# Interface variants of a minibinder against Paenibacillus thioredoxin

The target was thiol reductase thioredoxin from Paenibacillus.

Target sequence: MKSLNSVEQVREEIQSKRLQLLLLKMHNCSVCEAVQPQTARLLEDYPQIAGAYIYVEDAPELASEYLIFTSPVLILFYEGKEVYRAARFIRFAELEQQLEGYASLLES

Starting minibinder sequence: GFDYDYEKLSDEEAIRIFKGELENSPKAQKAFKRTFFRYLKKNFGGKFKSDKDIEKLKLKMFKPMLKVLKEAPPQVAAETIRTMYRMYRAQQ

A model of the two together, with the target as the first chain:
Amino acid sequence: MKSLNSVEQVREEIQSKRLQLLLLKMHNCSVCEAVQPQTARLLEDYPQIAGAYIYVEDAPELASEYLIFTSPVLILFYEGKEVYRAARFIRFAELEQQLEGYASLLES
Amino acid sequence: GFDYDYEKLSDEEAIRIFKGELENSPKAQKAFKRTFFRYLKKNFGGKFKSDKDIEKLKLKMFKPMLKVLKEAPPQVAAETIRTMYRMYRAQQ
Repeated sequence: MKSLNSVEQVREEIQSKRLQLLLLKMHNCSVCEAVQPQTARLLEDYPQIAGAYIYVEDAPELASEYLIFTSPVLILFYEGKEVYRAARFIRFAELEQQLEGYASLLES
Repeated sequence: GFDYDYEKLSDEEAIRIFKGELENSPKAQKAFKRTFFRYLKKNFGGKFKSDKDIEKLKLKMFKPMLKVLKEAPPQVAAETIRTMYRMYRAQQ
């Protein structure tokens, strides 16, 4: 997954990709460390979905801009707009259903 | 305040009740503000060189956060409210 380190990079990534899955994580978060490799593995099946992560501590503005008050949070952006999020206890079967549905929209 | 069990409310009920509490209850406003400020201090306090910088962040972020919450999709708004409720409970 691509590493981002500023709110500006997050905004650019969201606007430049048709499908973006963003992992918002924090330091000293053991759940975040378990979720990230599972997310990366899932994205291997969806090459049309860009994957990126950021430590919210590097861009505190994200907490108010995207309502980030727990970690981890996964947000799916479609054409620059948030269409789905999962937080705290990530249910990967539900996440994959969302990824598959939106990835299908990109196929013509 | 956080006197309602927001975990048991529907998305629409959680949003409606929370908005009413913020508008009509100084106790609820204080509880929500304190919970938000504690979150900011816990997670971002170490990035700032002075207490003045964190106090500026608290003031800068609270009103915009409320605006984003009011405009968010109902599901996102409701889960944000429940998250703040969980943080409030964890203080016990």

All binding outcomes here were scored from the interfaces of predicted structures, and nothing was measured.

## Binder helix 3 and its neighbours

The first candidate carried the binder swaps M61L and M65H, and its predicted binding was greatly reduced relative to the start. In binder helix 3, Met61 had rested on target Pro60 and Ser64, and Met65 on target Ser64, Leu67 and Phe69. The variant could not be placed reliably on the target. Polar histidine may suit that largely hydrophobic patch poorly, but the swaps were not separated.

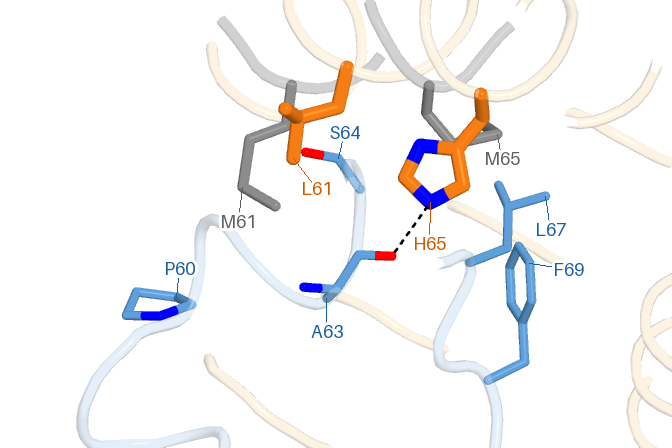
M61L and M65H, with old side chains in gray, new ones in orange, and target Pro60, Ala63, Ser64, Leu67 and Phe69 in blue. Here and below, any dashes link polar atoms that lie close in one sampled model; the description keeps to bonds found in a majority of the models.

Pairing F36I with M61Q gave lower predicted affinity than the current lead, still the starting design. Phe36, in binder helix 2, had packed against target Phe69, and the variant's binding mode was uncertain. Either the lost aromatic ring or the polar amide introduced near target Pro60 could have been responsible.

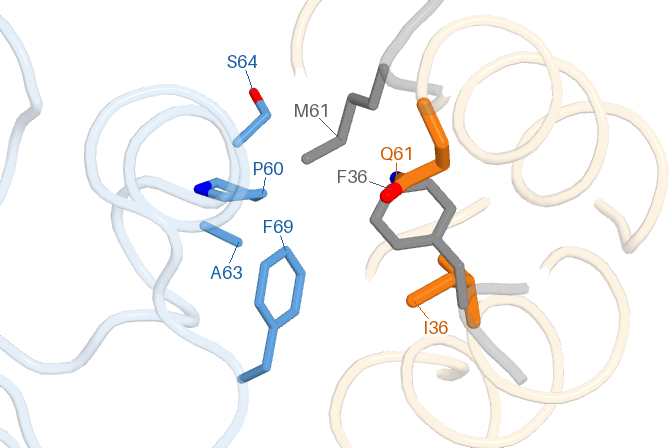
F36I and M61Q, laid onto the earlier pose, with target Pro60, Ala63, Ser64 and Phe69.

With A72M and V76Y, predicted binding was essentially unchanged. Binder Ala72, in a loop, and Val76, in helix 4, had only grazed the target, whereas Met72 reached target Glu82 and Arg85 and Tyr76 met target Tyr84. The binder also shifted, so that its Phe36 gained contact with target Ser64 while its Met61 and Met65 lost it. Gains and losses may have cancelled, and neither swap was kept.

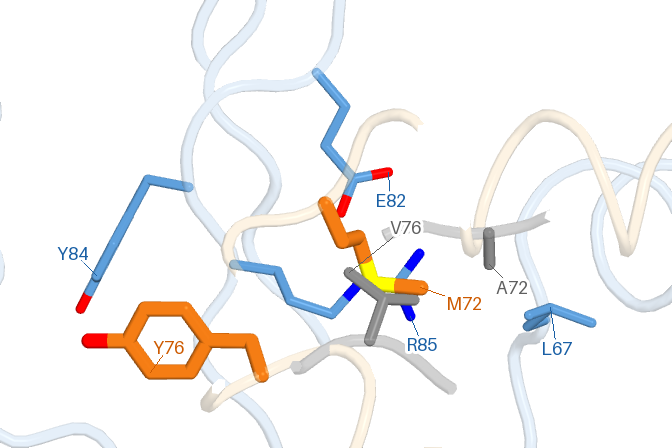
A72M and V76Y beside target Leu67, Glu82, Tyr84 and Arg85.

The combination of M65F and A72W was computed to be unfavorable and was dropped. It put rigid rings in place of a flexible methionine lying on target Ser64, Leu67 and Phe69 and a small alanine at the edge of target Leu67. Crowding was plausible, although no dependable pose was available to confirm it.

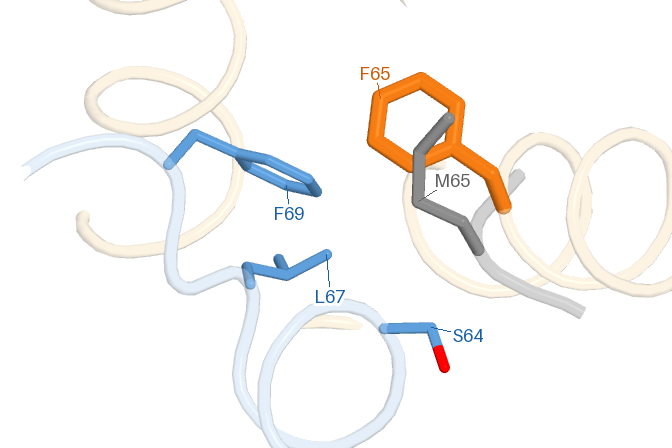
M65F, laid onto the earlier pose, with target Ser64, Leu67 and Phe69.

The single swap V68W reduced predicted binding. Val68, in binder helix 3, had sat against target Glu65 and Leu67, and the tryptophan variant had no well-defined placement. The indole was probably too large for this site, and the starting design remained the current lead.

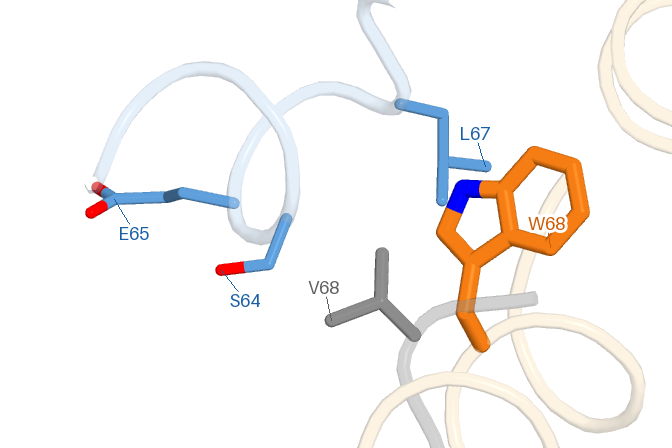
V68W, laid onto the earlier pose, with target Ser64, Glu65 and Leu67.

## The target surface from Pro60 to Thr70

The next candidate combined M61G and M87L, and the modelled interface improved greatly, making it the current lead. Binder Gly61 only skimmed target Ser64 and Leu67, where methionine had pressed on Pro60 and Ser64. In binder helix 4, Leu87 packed against target Phe69, which Met87 had scarcely reached.

The binder settled into a new position, bringing its Phe32 onto target Phe69 and its Phe36 onto target Ala63 and Ser64. Some contacts were given up, including the hydrogen bond from binder Tyr39 to the backbone of target Ile68. Removing bulk at position 61 may have let helix 2 seat more closely, but this candidate alone could not divide the credit.

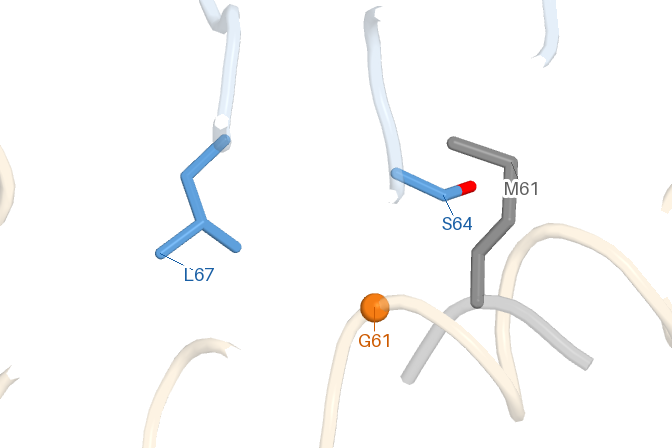
M61G, with the old binder laid onto the new pose, near target Ser64 and Leu67.

Y39F and M84F together gave higher predicted affinity, and both were carried forward. Binder Tyr39 had contacted target Ile68 and Phe69, and Phe39 extended this to Met26 and Thr70. Binder Phe84 lay against target Phe69 as methionine had, and binder Glu79 gained contact with target Ala86. The tyrosine hydroxyl, having already lost its hydrogen bond, may have been dispensable, and a ring at position 84 may have fitted its aromatic neighbour better. Neither swap was tested alone.

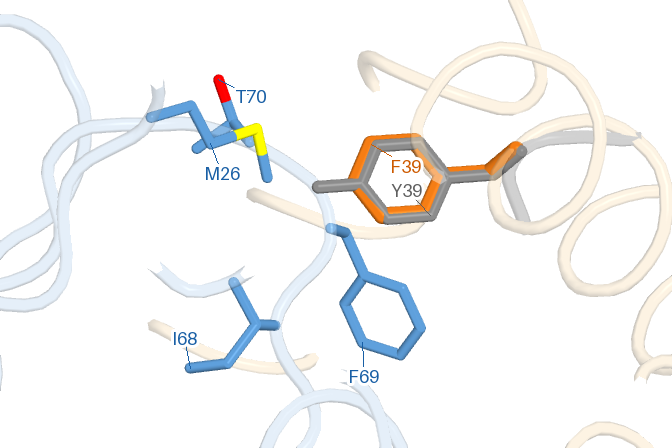
Y39F among target Met26, Ile68, Phe69 and Thr70.

L57K, in binder helix 3, left predicted binding about level and was not adopted. Leucine's packing on target Pro60 and Glu61 gave way to a salt bridge with Glu61, while the backbone hydrogen bond to target Ser64 persisted. The charge pair apparently did no more than replace the lost packing.

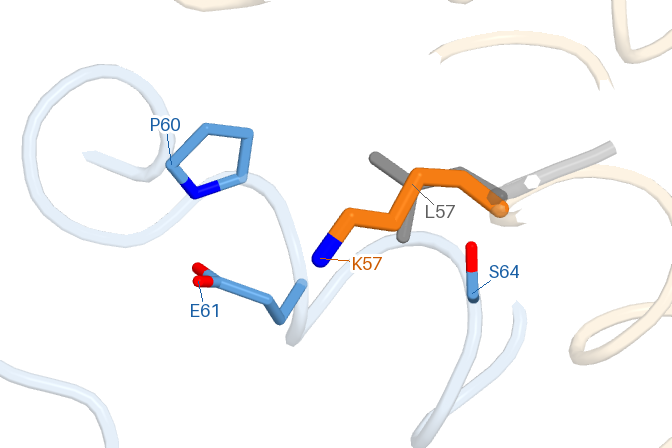
L57K with target Pro60, Glu61 and Ser64.

The reversion L87M was inferior by the score, so leucine stayed. Both side chains touched target Phe69, and binder Met65 even gained contact with that ring, so the contacts did not explain the loss. Branched, less flexible leucine may fit more snugly. The comparison suggested that M87L had contributed to the earlier paired gain.

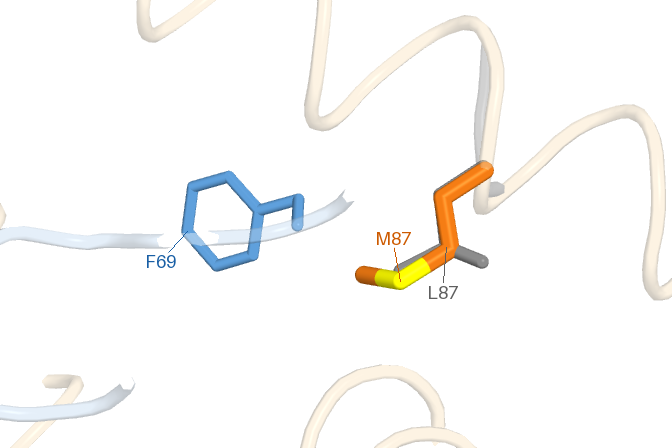
L87M next to target Phe69.

With P64K, predicted binding improved, and this candidate became the current lead. Binder Pro64 had touched target Leu67. Lys64 kept that contact, lay along target Glu65 and hydrogen-bonded to its backbone, while binder Met65 gained contact with target Phe69. Lysine's reach may have helped, as may the removal of a proline from helix 3, since proline cannot donate a helical backbone hydrogen bond.

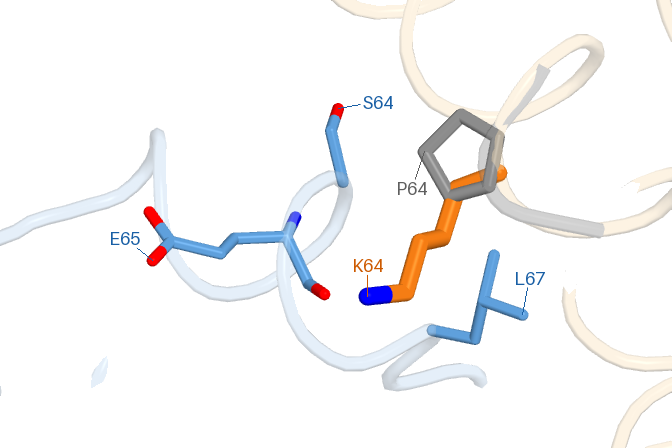
P64K alongside target Ser64, Glu65 and Leu67.

## The flanks of the interface and the central loop

Introducing F44R and V76H made the modelled interface deteriorate sharply, and both were discarded. Phe44, in binder helix 2, had covered target Met26, Val56, Glu57 and Pro60, whereas Arg44 merely brushed Glu57. Nearby binder Lys47 also lost its packing. Binder Val76 had lain on target Glu82, Val83 and Tyr84, while His76 hydrogen-bonded to Glu82 and touched Arg85. Uncovering the largely nonpolar patch beneath Phe44 seemed the likelier cause, though it was not isolated.

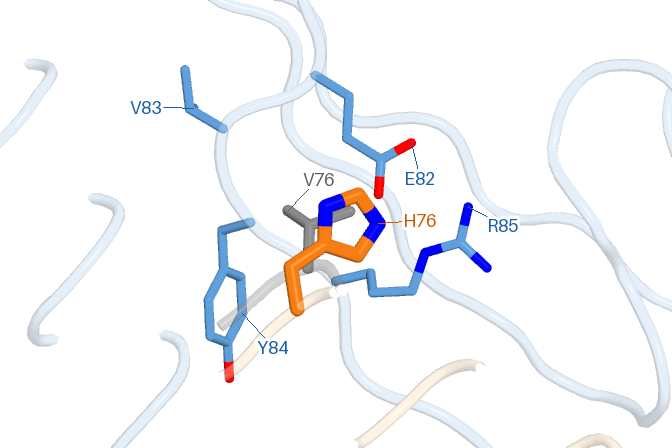
V76H with target Glu82, Val83, Tyr84 and Arg85.

A candidate bearing K27E and G61A showed no appreciable change in predicted affinity and was not retained. Binder position 27 made no lasting target contact with either charge. Binder Ala61 engaged target Ser64 through packing and a backbone hydrogen bond, where glycine had hardly touched it, but binder Lys64 lost its packing on target Glu65. Position 61 thus appeared to have room for a methyl group.

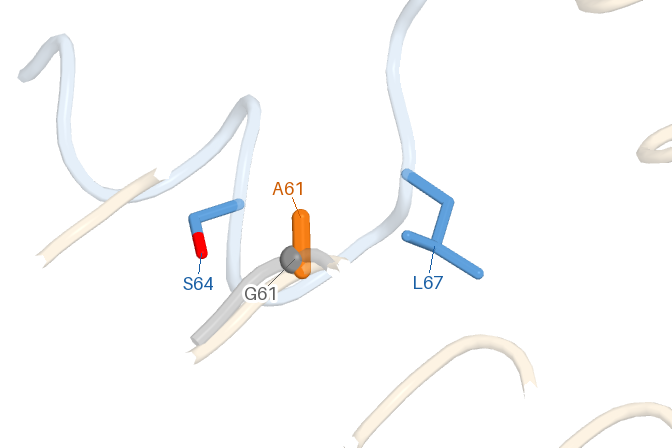
G61A near target Ser64 and Leu67.

Q75I with L87N was computed to be neutral, leaving the current lead in place. In binder helix 4, Ile75 preserved the contact with target Tyr84 but lacked glutamine's hydrogen bond to the backbone of target Arg85. Binder Asn87 traded packing on target Phe69 for a hydrogen bond to its backbone. Among other adjustments, binder Thr83 gained contact with target Ala87 as binder Glu79 lost its hydrogen bond there. A polar residue may therefore be tolerable at position 87 when it finds a partner.

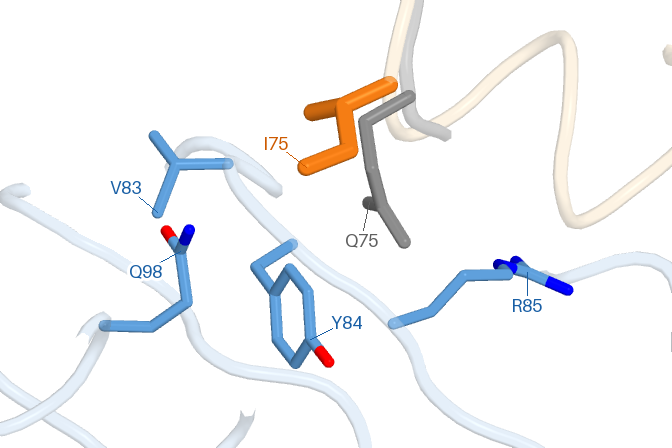
Q75I with target Val83, Tyr84, Arg85 and Gln98.

After the swaps G20E and M65L, predicted binding was much the same, and neither was taken forward. Position 20, in binder helix 1, had no stable contact with the target before or after. Binder Leu65 held on to target Leu67 but lacked methionine's contact with Phe69, suggesting that an aliphatic side chain on Leu67 was sufficient.

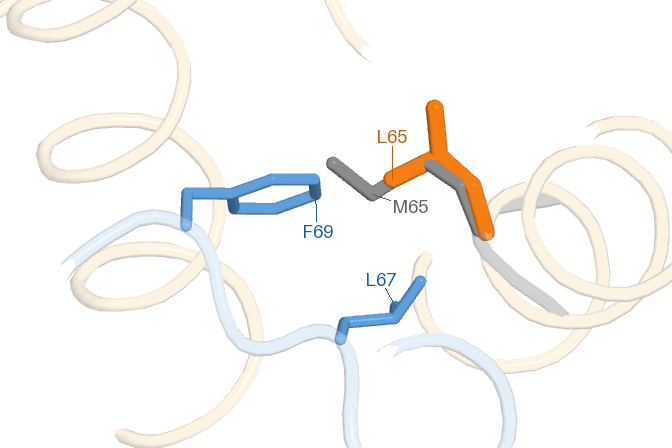
M65L beside target Leu67 and Phe69.

T83Y on its own gave much lower predicted affinity and was rejected. Thr83, in binder helix 4, had fitted against target Phe69 and Thr70, and tyrosine retained only Phe69. The pose moved: helix 3 gained contacts with target Ser64, but binder Phe32 left target Phe69 and binder Phe36 left target Ala63 and Ser64. The large ring probably wedged helix 2 away from its seat.

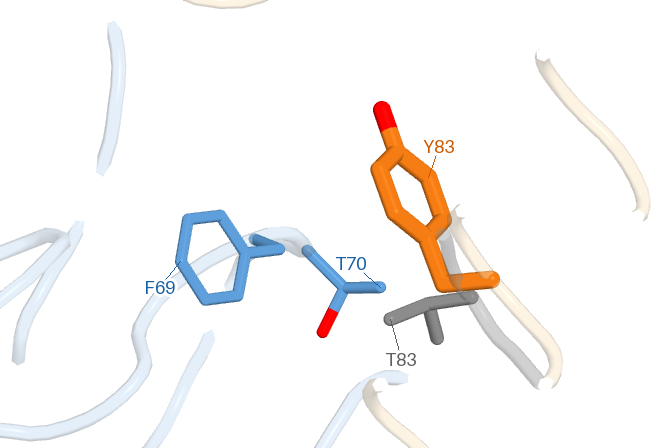
T83Y, with the old binder laid onto the new pose, at target Phe69 and Thr70.

The pair L40E and P73Y was computed to be strongly unfavorable and was set aside. Binder Leu40, in helix 2, had lightly touched target Ala63, and binder Pro73, in a loop, had just reached target Glu82 and Val83. These marginal contacts did not explain the loss, and the variant yielded no trustworthy pose. A charge in nonpolar surroundings or a loosened loop might have disturbed the binder's own fold.

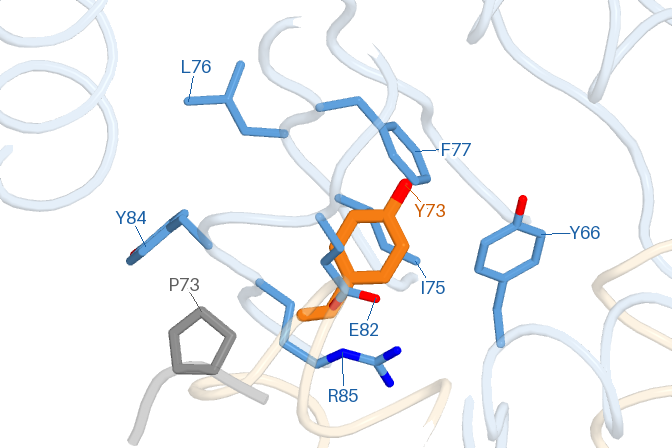
P73Y, laid onto the earlier pose, with target residues including Tyr66, Phe77, Glu82, Tyr84 and Arg85.

K47Y and K60T left the modelled interface about as favorable as before and were not kept. Tyr47, in binder helix 2, rested on target Glu57 and Pro60 just as lysine had. Thr60, in binder helix 3, made firmer contact with target Ser64. Binder Lys64 lost its hydrogen bond to target Glu65, hinting that this bond alone did not account for the benefit of P64K.

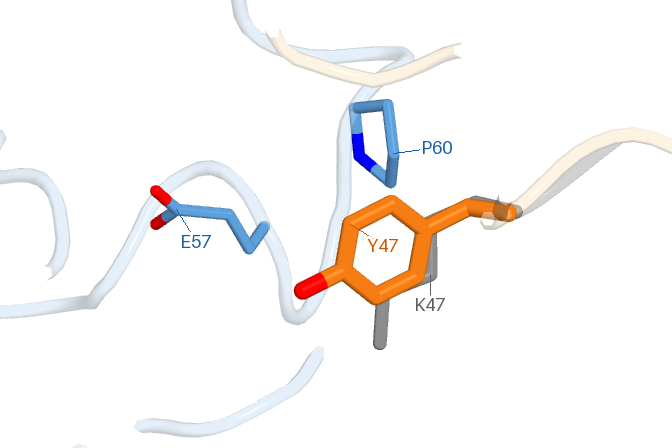
K47Y against target Glu57 and Pro60.

## The complete interface

The best design overall carried Y39F, M61G, P64K, M84F and M87L. It was far superior to the start by the score, and its interface was predicted with confidence.

Final sequence: GFDYDYEKLSDEEAIRIFKGELENSPKAQKAFKRTFFRFLKKNFGGKFKSDKDIEKLKLKGFKKMLKVLKEAPPQVAAETIRTFYRLYRAQQ

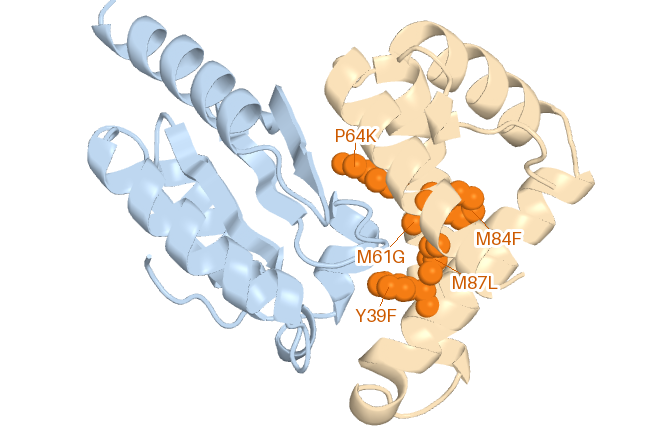
The final complex, with the target in pale blue, the binder in pale orange and side chains that differ from the start as orange spheres.

The predictions favored a binder that enclosed target Phe69 in a mostly hydrophobic pocket, built from binder Phe32, Phe36, Phe39, Met65, Thr83, Phe84 and Leu87. Within it, compact threonine was preferred to tyrosine at position 83, and leucine to methionine at 87. Adjacent target Leu67 was covered by binder Lys64, Met65, Val68 and Thr80, with lysine preferred to proline at 64 and aliphatic side chains suiting 65 and 68. The best-scoring candidates had glycine or alanine at position 61.

On one flank, the models favored aromatic binder Phe44 over target Met26, Val56 and Pro60. On the other, binder Gln75, Val76 and Glu79 followed the target strand from Glu82 to Ala87, combining packing with hydrogen bonds to its backbone. Binder positions 47, 57, 60 and 75 tolerated the alternatives tried.

The predictions argued most directly against large aromatics at binder positions 68 and 83. Paired swaps gave less certain warnings against removing the rings at 36 or 44, placing histidine or phenylalanine at 65, and combining a charge at 40 with the loss of Pro73.